# Side-chain swaps in a minibinder against an integrase DNA-binding domain

This site posed a mixed chemical problem. An exposed aromatic patch on a helix lay beside strands and loops rich in arginine and lysine, so a binder had to cover a greasy surface while accommodating positive charges and open backbone groups. The target was an integrase DNA-binding domain-containing protein from an unclassified Nitrosomonas, and the binder was a helical protein of 78 residues.

Target sequence: MAREVKKLKAVQINSLPPGTHSNGGNLLLRVRESGSRSWVFRYKQNGRPIELGLGSTDDRTLAEARETANDMRRAIFHGQSPKEVLRIEKPSKTFSEYARECIRP

Starting binder: QSLHDRLMAYAMSLPEPLRYAVGDVVLELQEYEDEGVKDWPEELRAAAEKAISKAGASEEEKRKALEKVKRLIEEDAQ

This is the structural model for those sequences.
């Protein structure tokens, strides 16, 4: 029944036991035995699993991690690497900033 | 050609609102494969209904996309 509970809840983030916990939407919470907790985006490309670390739960809330994962899924379907979402660029003029504001609610 | 590849090709053929909705179905299939979900065709169909119903497309475009996705799932399950 892995897909009936697709969403984590904010109250769970600091209490879930060691292991990998799926939010759905390619977003995982990974809790290590040490107690450290980090966000991971996982998908497959050409049959190979790829995992991208999104940082600690101290650095990103559940809501922020979901937004990043959503942007990464959109990047995949523009034919781009999801890593592009993590890369911050400052073009000399603002067209790409406007595009990011349109996909960054 | 795998269901994954057929769904991916279909998603990439669609305009952006439905491309993302069907793209989400492709990514759900990847997760079901990783987790070994036994009822994956029903789970995937339900995910498709949810994702496509929320897309910012016309009701006719959503209906066609859902029918196509359901057909692809059914053909693979045979």
């Amino acid at each position: 029944m892995a897909r009936e509970v697709k969403k984590l809840k904010a109250v769970q983030i600091n209490s879930l036991p060691p292991g990998t916990h799926s939010n759905g939407g390619n977003l995982l919470l990974r809790v290590r035995e040490s107690g450290s907790r980090s966000w991971v985006f996982r998908y497959k490309q050409n049959g190979r699993p790829i995992e991208l670390g999104l940082g600690s739960t101290d650095d990103r809330t559940l809501a922020e991690a979901r937004e990043t994962a959503n942007d990464m899924r959109r990047a995949i379907f523009h034919g781009q690497s999801p890593k592009e979402v993590l890369r911050i660029e400052k073009p000399s003029k603002t067209f790409s900033e406007y595009a990011r504001e349109c996909i960054r609610p | 050609q795998s269901l994954h590849d057929r769904l991916m090709a279909y998603a990439m053929s669609l305009p952006e609102p439905l491309r993302y909705a069907v793209g989400d179905v492709v990514l759900e299939l990847q997760e079901y494969e990783d987790e070994g979900v036994k009822d994956w065709p029903e789970e995937l169909r339900a995910a498709a209904e949810k994702a496509i119903s929320k897309a910012g497309a016309s009701e006719e475009e959503k209906r066609k996309a859902l029918e196509k996705v359901k057909r692809l799932i059914e053909e693979d399950a045979q």

All structures were predicted, and every binding outcome was computed from them, not measured.

At the start, binder M8, M12, R19, Y20 and L27 gathered around target F77, with binder E16 against target H78. Along the binder's second helix, D24 paired with target R73, E28, E31 and E35 with target R3, and D34 with target R42 and K44. Each step was compared with the working design, the best one up to that point.

## Step 1: E28->N

Swapping E28->N in the binder's second helix left predicted binding essentially unchanged. The glutamate had formed a salt bridge with target R3, whereas the neutral asparagine found no lasting partner, and binder E31 lost its bridge to R3 too. These pairings seemed dispensable here, perhaps because binder E35 also served that arginine. The working design kept E28.

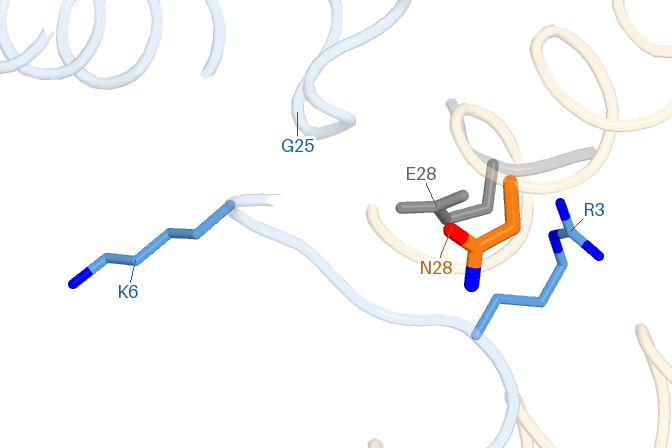
Binder E28->N near target R3, K6 and G25, with the old side chain in gray, the new one in orange and target residues in blue. Dashes in these pictures mark polar contacts in a single prediction; a bond that most other predictions lack is treated as absent in the text.

## Step 2: A47->F

With A47->F in the third helix, predicted affinity rose. Neither residue held a steady contact with the target, although binder E43 now rested against target A2. The larger ring may have adjusted how this helix sat, but the contacts offered no direct explanation. F47 entered the working design.

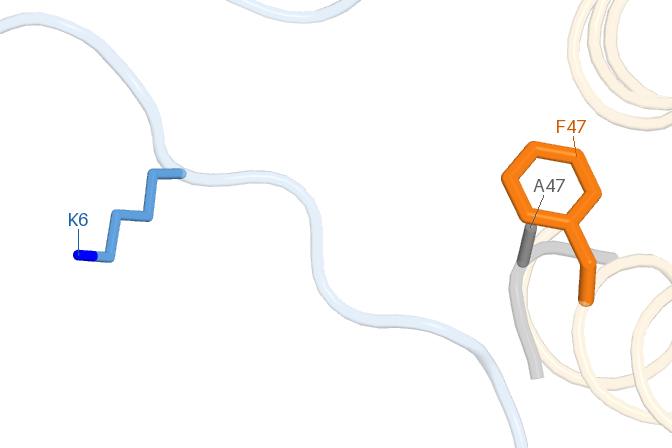
Binder A47->F, shown with target K6.

## Step 3: G23->A, E31->S, E42->D and E43->H

Together, G23->A, E31->S, E42->D and E43->H gave a large predicted loss, and no reliable bound arrangement emerged. Binder G23 had grazed target F77, E31 had paired with target R3, and E43 had lain against target A2 and R3, hydrogen bonding to the latter's backbone. Binder E42 had no regular partner. Removing acids near R3 or crowding F77 could each have hurt, and the set was dropped.

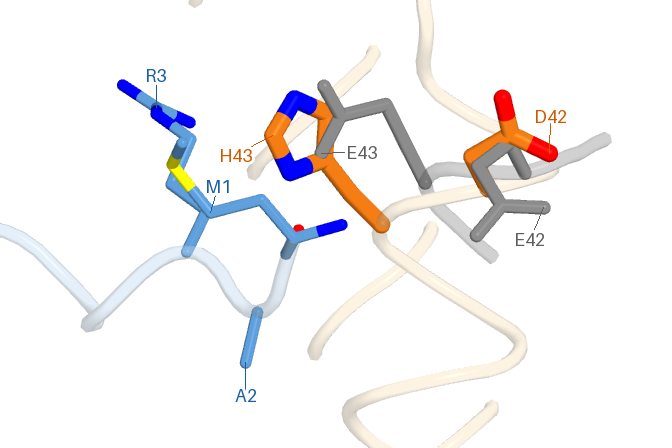
Binder E43->H and E42->D beside target M1, A2 and R3.

## Step 4: H4->D, M12->F, E16->F and A51->S

The swaps H4->D, M12->F, E16->F and A51->S improved predicted binding. In the first helix, F12 kept the methionine's contact with target F77 and also reached G79. In the following loop, F16 lay against target H78, replacing the glutamate's hydrogen bond. Binder positions 4 and 51 stayed clear of the target.

Elsewhere, binder E31 gained a hydrogen bond to the backbone of target G25 and E35 a salt bridge to target K7, while E43 lost its bond to the R3 backbone. Fuller aromatic cover of the patch was a plausible reason for the gain, though no swap was isolated. All four were carried forward.

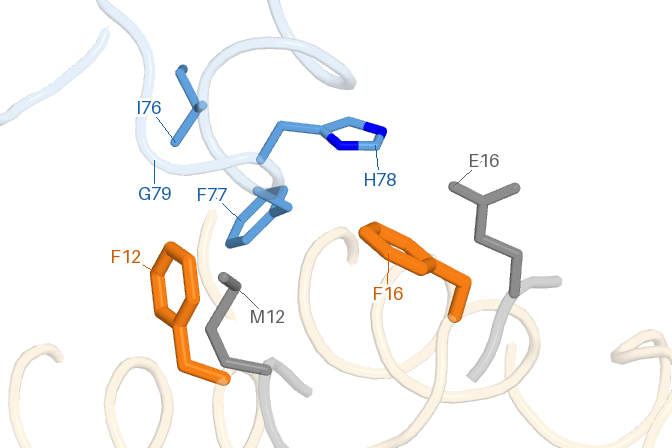
Binder M12->F and E16->F around target I76, F77, H78 and G79.

## Step 5: D24->S

On its own, D24->S in the second helix reduced predicted binding. The aspartate's salt bridge with target R73 gave way to a faint contact between serine and target F77. New contacts from binder E43, A46 and F47 to target R3, A2 and V5, respectively, did not make up the difference. The charge pair appeared useful in this setting, and D24 stayed for now.

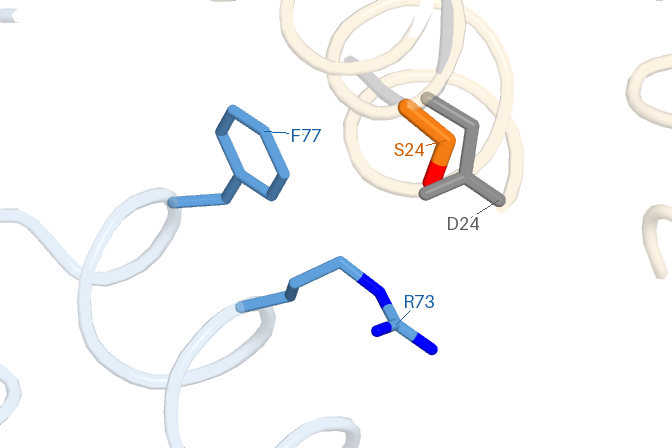
Binder D24->S beside target R73 and F77.

## Step 6: Y20->H, E28->G, E33->A and V37->F

Predicted affinity fell sharply with Y20->H, E28->G, E33->A and V37->F. Binder Y20 had spanned target R74, F77 and H78 and hydrogen bonded to H78, but the smaller histidine only leaned on H78. Binder G28 and A33 gave up salt bridges to target R3 and K44, and E35 lost its bridge to R3.

Binder F37, in a loop, traded valine's faint touch on target R3 for contact with M1, and the third helix gained contacts nearby. These apparently could not offset the lost cover and charge pairs, and glycine may also have loosened the helix. None of the swaps was kept.

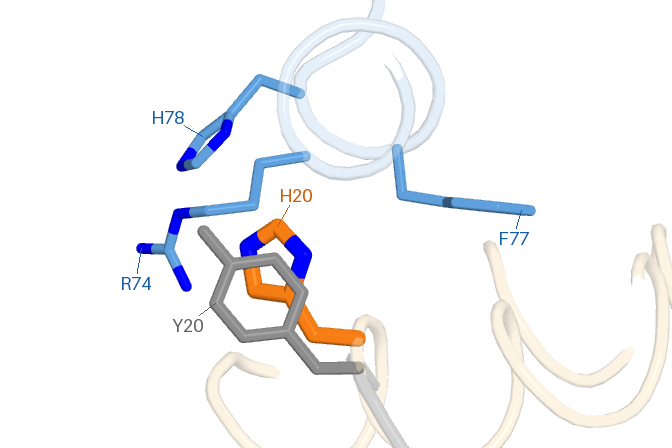
Binder Y20->H facing target R74, F77 and H78.

## Step 7: L27->F, Q30->M, E31->D and Y32->L

The predicted effect of L27->F, Q30->M, E31->D and Y32->L, all in the second helix, was strongly negative. Binder F27 added target N26 and I76 to leucine's contacts with R73 and F77. Binder M30 lay along target Y43 and K44 but could not make glutamine's hydrogen bond to the K44 backbone. Binder D31 kept the bonds to the target's G25 and N26 backbone, and L32 still met target R3.

Binder D4 even gained a salt bridge to target K44, so the contacts explained the size of the loss poorly. The missing bond at position 30 was one candidate. The working design stood.

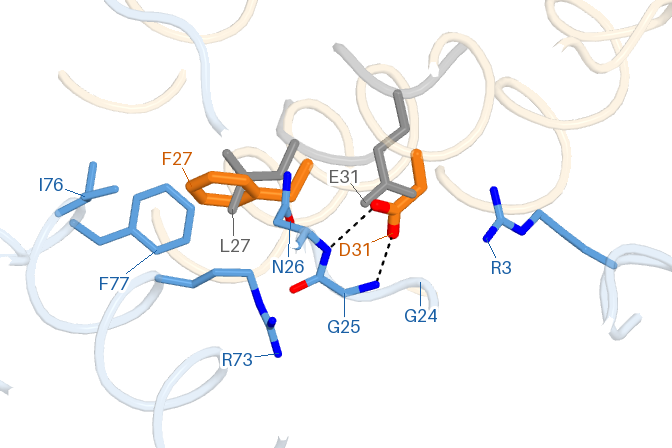
Binder E31->D and L27->F among target R3, G24, G25, N26, R73, I76 and F77.

## Step 8: F16->E, L27->F, Q30->M and Y32->L

Combining F16->E with L27->F, Q30->M and Y32->L greatly reduced predicted binding and left the binder's placement uncertain. The set removed the ring that had met target H78 and repeated three swaps from step 7. Retaining binder E31 did not rescue those three, which cast suspicion on them without singling one out. The variant was set aside.

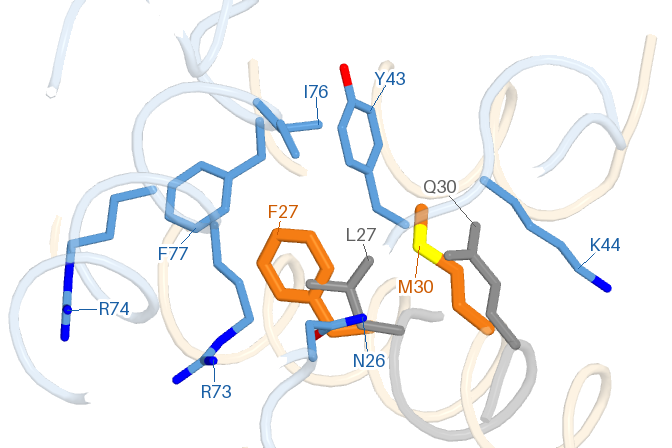
Binder L27->F and Q30->M with target N26, Y43, K44, R73, R74, I76 and F77.

## Step 9: E31->D

Taken alone, E31->D produced a predicted loss. The glutamate had nestled against target G24 and hydrogen bonded to the backbone of G25 and N26, while aspartate held only the G25 bond. With charge unchanged, reach was the likely issue. Aspartate had made both bonds in step 7, so its fit seemed to depend on its neighbors. E31 was retained.

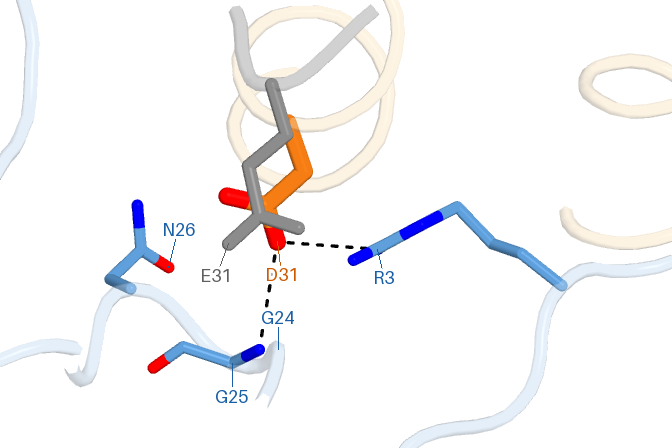
Binder E31->D beside target R3, G24, G25 and N26.

## Step 10: D4->H, F16->E, D24->P and L27->F

A steep predicted loss followed D4->H, F16->E, D24->P and L27->F, with no dependable model of the complex. Binder D4 had no steady partner, but F16 had met target H78, D24 had paired with target R73, and L27 had fitted against R73 and F77. Proline lacks the amide hydrogen a helix needs and may have distorted the main binding helix, although the other swaps shared the suspicion. Nothing was carried forward.

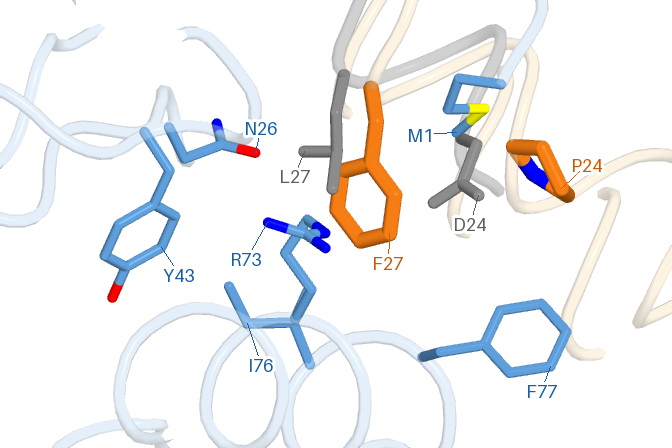
Binder L27->F and D24->P with target M1, N26, Y43, R73, I76 and F77.

## Step 11: Y20->V, Q30->S, K50->E and S51->V

Predicted binding dropped heavily under Y20->V, Q30->S, K50->E and S51->V, and the binder could not be placed reliably. Valine probably could not span target R74, F77 and H78 as tyrosine had, and serine may have been too short to reach the target's K44 backbone. Binder K50 and S51 had made no lasting target contacts. The set was discarded.

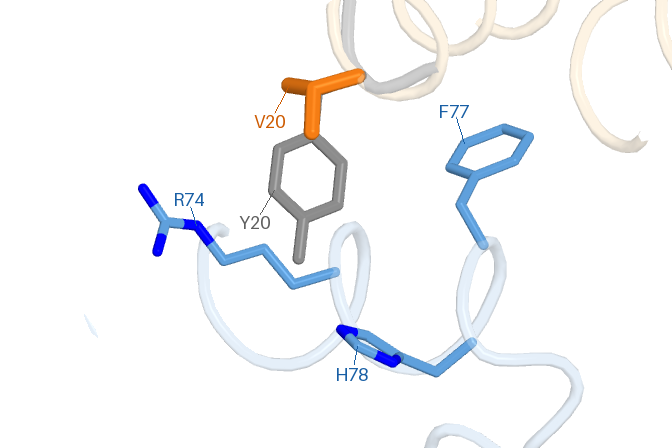
Binder Y20->V, laid onto the earlier design's pose, with target R74, F77 and H78.

## Step 12: Q30->L, Y32->I, V37->F and K50->M

For Q30->L, Y32->I, V37->F and K50->M, the predicted effect was severely negative, again without a trustworthy bound structure. Leucine could not supply glutamine's hydrogen bond to target K44, and isoleucine removed the ring that had rested on target R3. Binder V37 had only brushed R3, and K50 had no steady partner. The added grease plausibly suited this charged region poorly, and the working design was left alone.

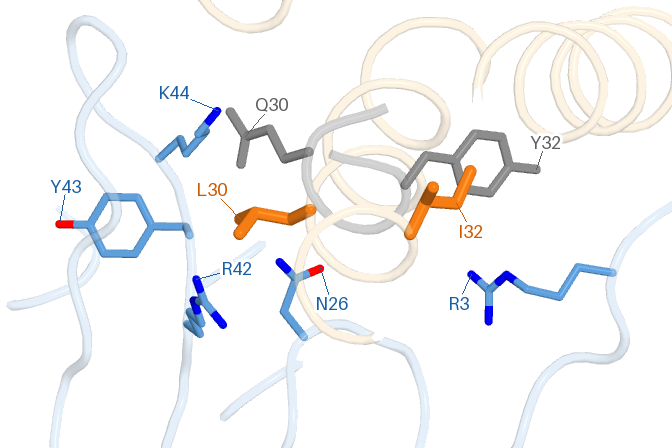
Binder Q30->L and Y32->I with target R3, N26, R42, Y43 and K44.

## Step 13: K50->E

The single swap K50->E made no appreciable difference to predicted affinity. The lysine in the third helix had stayed off the target, and glutamate only skimmed target A2. This peripheral position seemed to tolerate either charge, making the swap an unlikely cause of the loss in step 11. K50 remained.

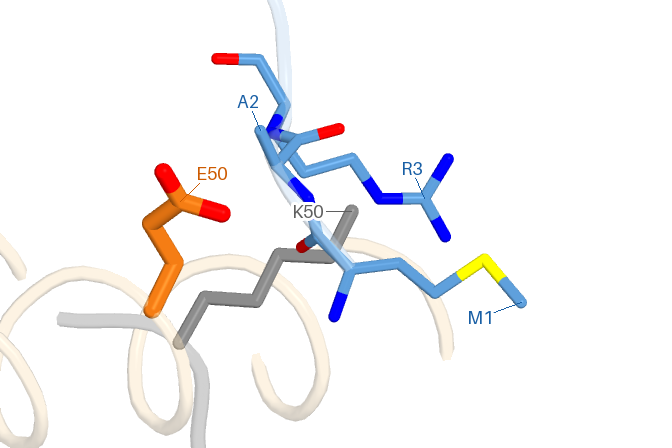
Binder K50->E near target M1, A2 and R3.

## Step 14: D24->S, V26->A, K50->E and K70->L

Applied together, D24->S, V26->A, K50->E and K70->L brought a predicted gain. Binder S24 gave up the salt bridge and only grazed target R73 and F77, while E50 skimmed target A2. Binder positions 26 and 70, in the second and fourth helices, had no steady target contact before or after. Binder F16 now reached target F77, and Y20 let go of H78.

Alone, D24->S had been unfavorable and K50->E neutral, which pointed to V26->A, K70->L or an effect of the combination. The binder's internal packing may have shifted, but the contacts did not settle this. All four joined the working design.

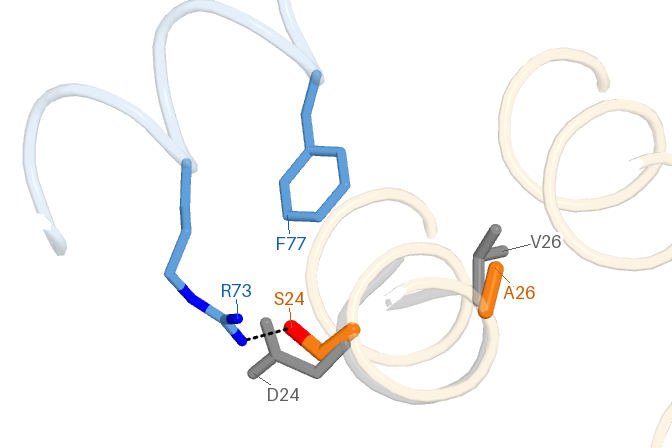
Binder D24->S and V26->A with target R73 and F77.

## Step 15: Y20->F, E33->D, D34->N and E35->Q

Though chemically conservative, Y20->F, E33->D, D34->N and E35->Q cut predicted affinity sharply. Binder F20 kept tyrosine's contacts with target R74 and F77. The shorter D33, however, lost the salt bridge to target K44, and neutral N34 lost the one to R42. Binder Q35 gave up bridges to target R3 and K7 and a hydrogen bond to S22.

Binder F16 gained contact with target R74, and L27 slipped off N26. The loss of the charge pairs was the likeliest cause, though the swaps were not separated. None was adopted.

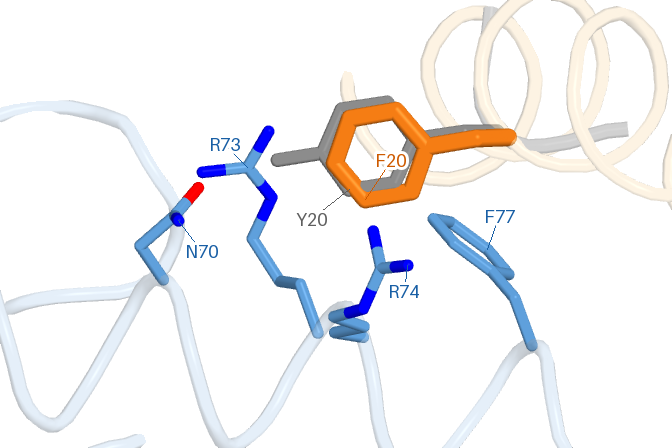
Binder Y20->F with target N70, R73, R74 and F77.

## Step 16: F16->W, Y20->D, G23->N and D34->E

The set F16->W, Y20->D, G23->N and D34->E caused a major predicted loss and yielded no credible binding position. Aspartate replaced the ring that had covered target R74 and F77 with a small charged group. Tryptophan and asparagine added bulk at positions next to target F77, and glutamate lengthened the partner of target R42. Any of these could have disturbed the fit, and the working design was unchanged.

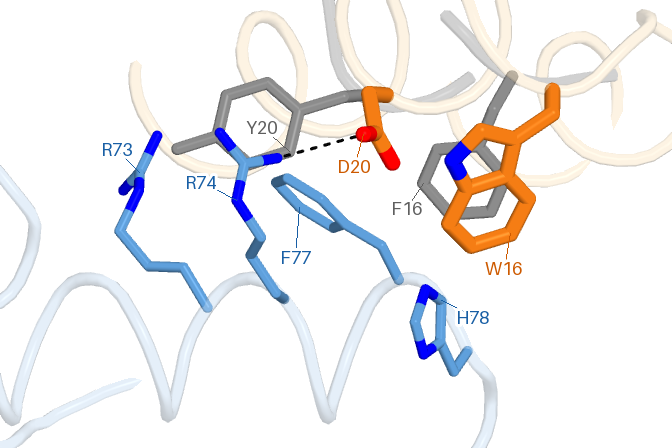
Binder Y20->D and F16->W with target R73, R74, F77 and H78.

## The final design

The best design came from step 14 and carried H4->D, M12->F, E16->F, D24->S, V26->A, A47->F, K50->E, A51->S and K70->L. Its predicted binding was greatly improved over the start, and its interface was modelled with confidence.

Final binder: QSLDDRLMAYAFSLPFPLRYAVGSVALELQEYEDEGVKDWPEELRAFAEESISKAGASEEEKRKALEKVLRLIEEDAQ

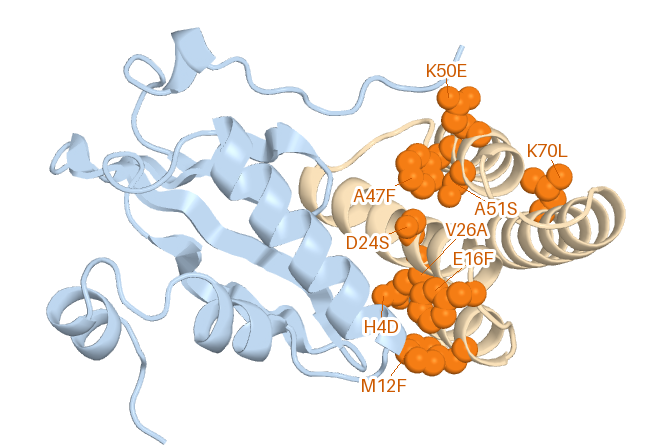
The final complex, with the target in pale blue, the binder in pale orange and side chains that differ from the start as orange spheres.

## What this target wants from a binder

The predictions favored a largely hydrophobic cover around target F77, supplied by binder M8, F12, F16, Y20 and L27, with R19 also hydrogen bonding to the F77 backbone. Rings at binder positions 12, 16 and 20 extended that cover to target G79, H78 and R74.

Further along the second helix, they favored polar side chains of the right length and charge. Binder Q30 reached the target's K44 backbone, and E31, preferred to aspartate, reached that of G25 and N26. Binder E33, D34 and E35 paired with target K44, R42 and R3/K7, respectively, while Y32 rested on R3. The charges at binder positions 28 and 50 mattered little when tested alone, the acid at 24 proved replaceable only alongside other swaps, and F47 helped without a steady contact of its own.

The predictions argued against shortening binder E31. On the weaker evidence of grouped swaps, they also disfavored shrinking Y20, enlarging G23 or L27, replacing Q30 or Y32, putting proline in the second helix, and neutralizing or shortening the acids at positions 33 to 35.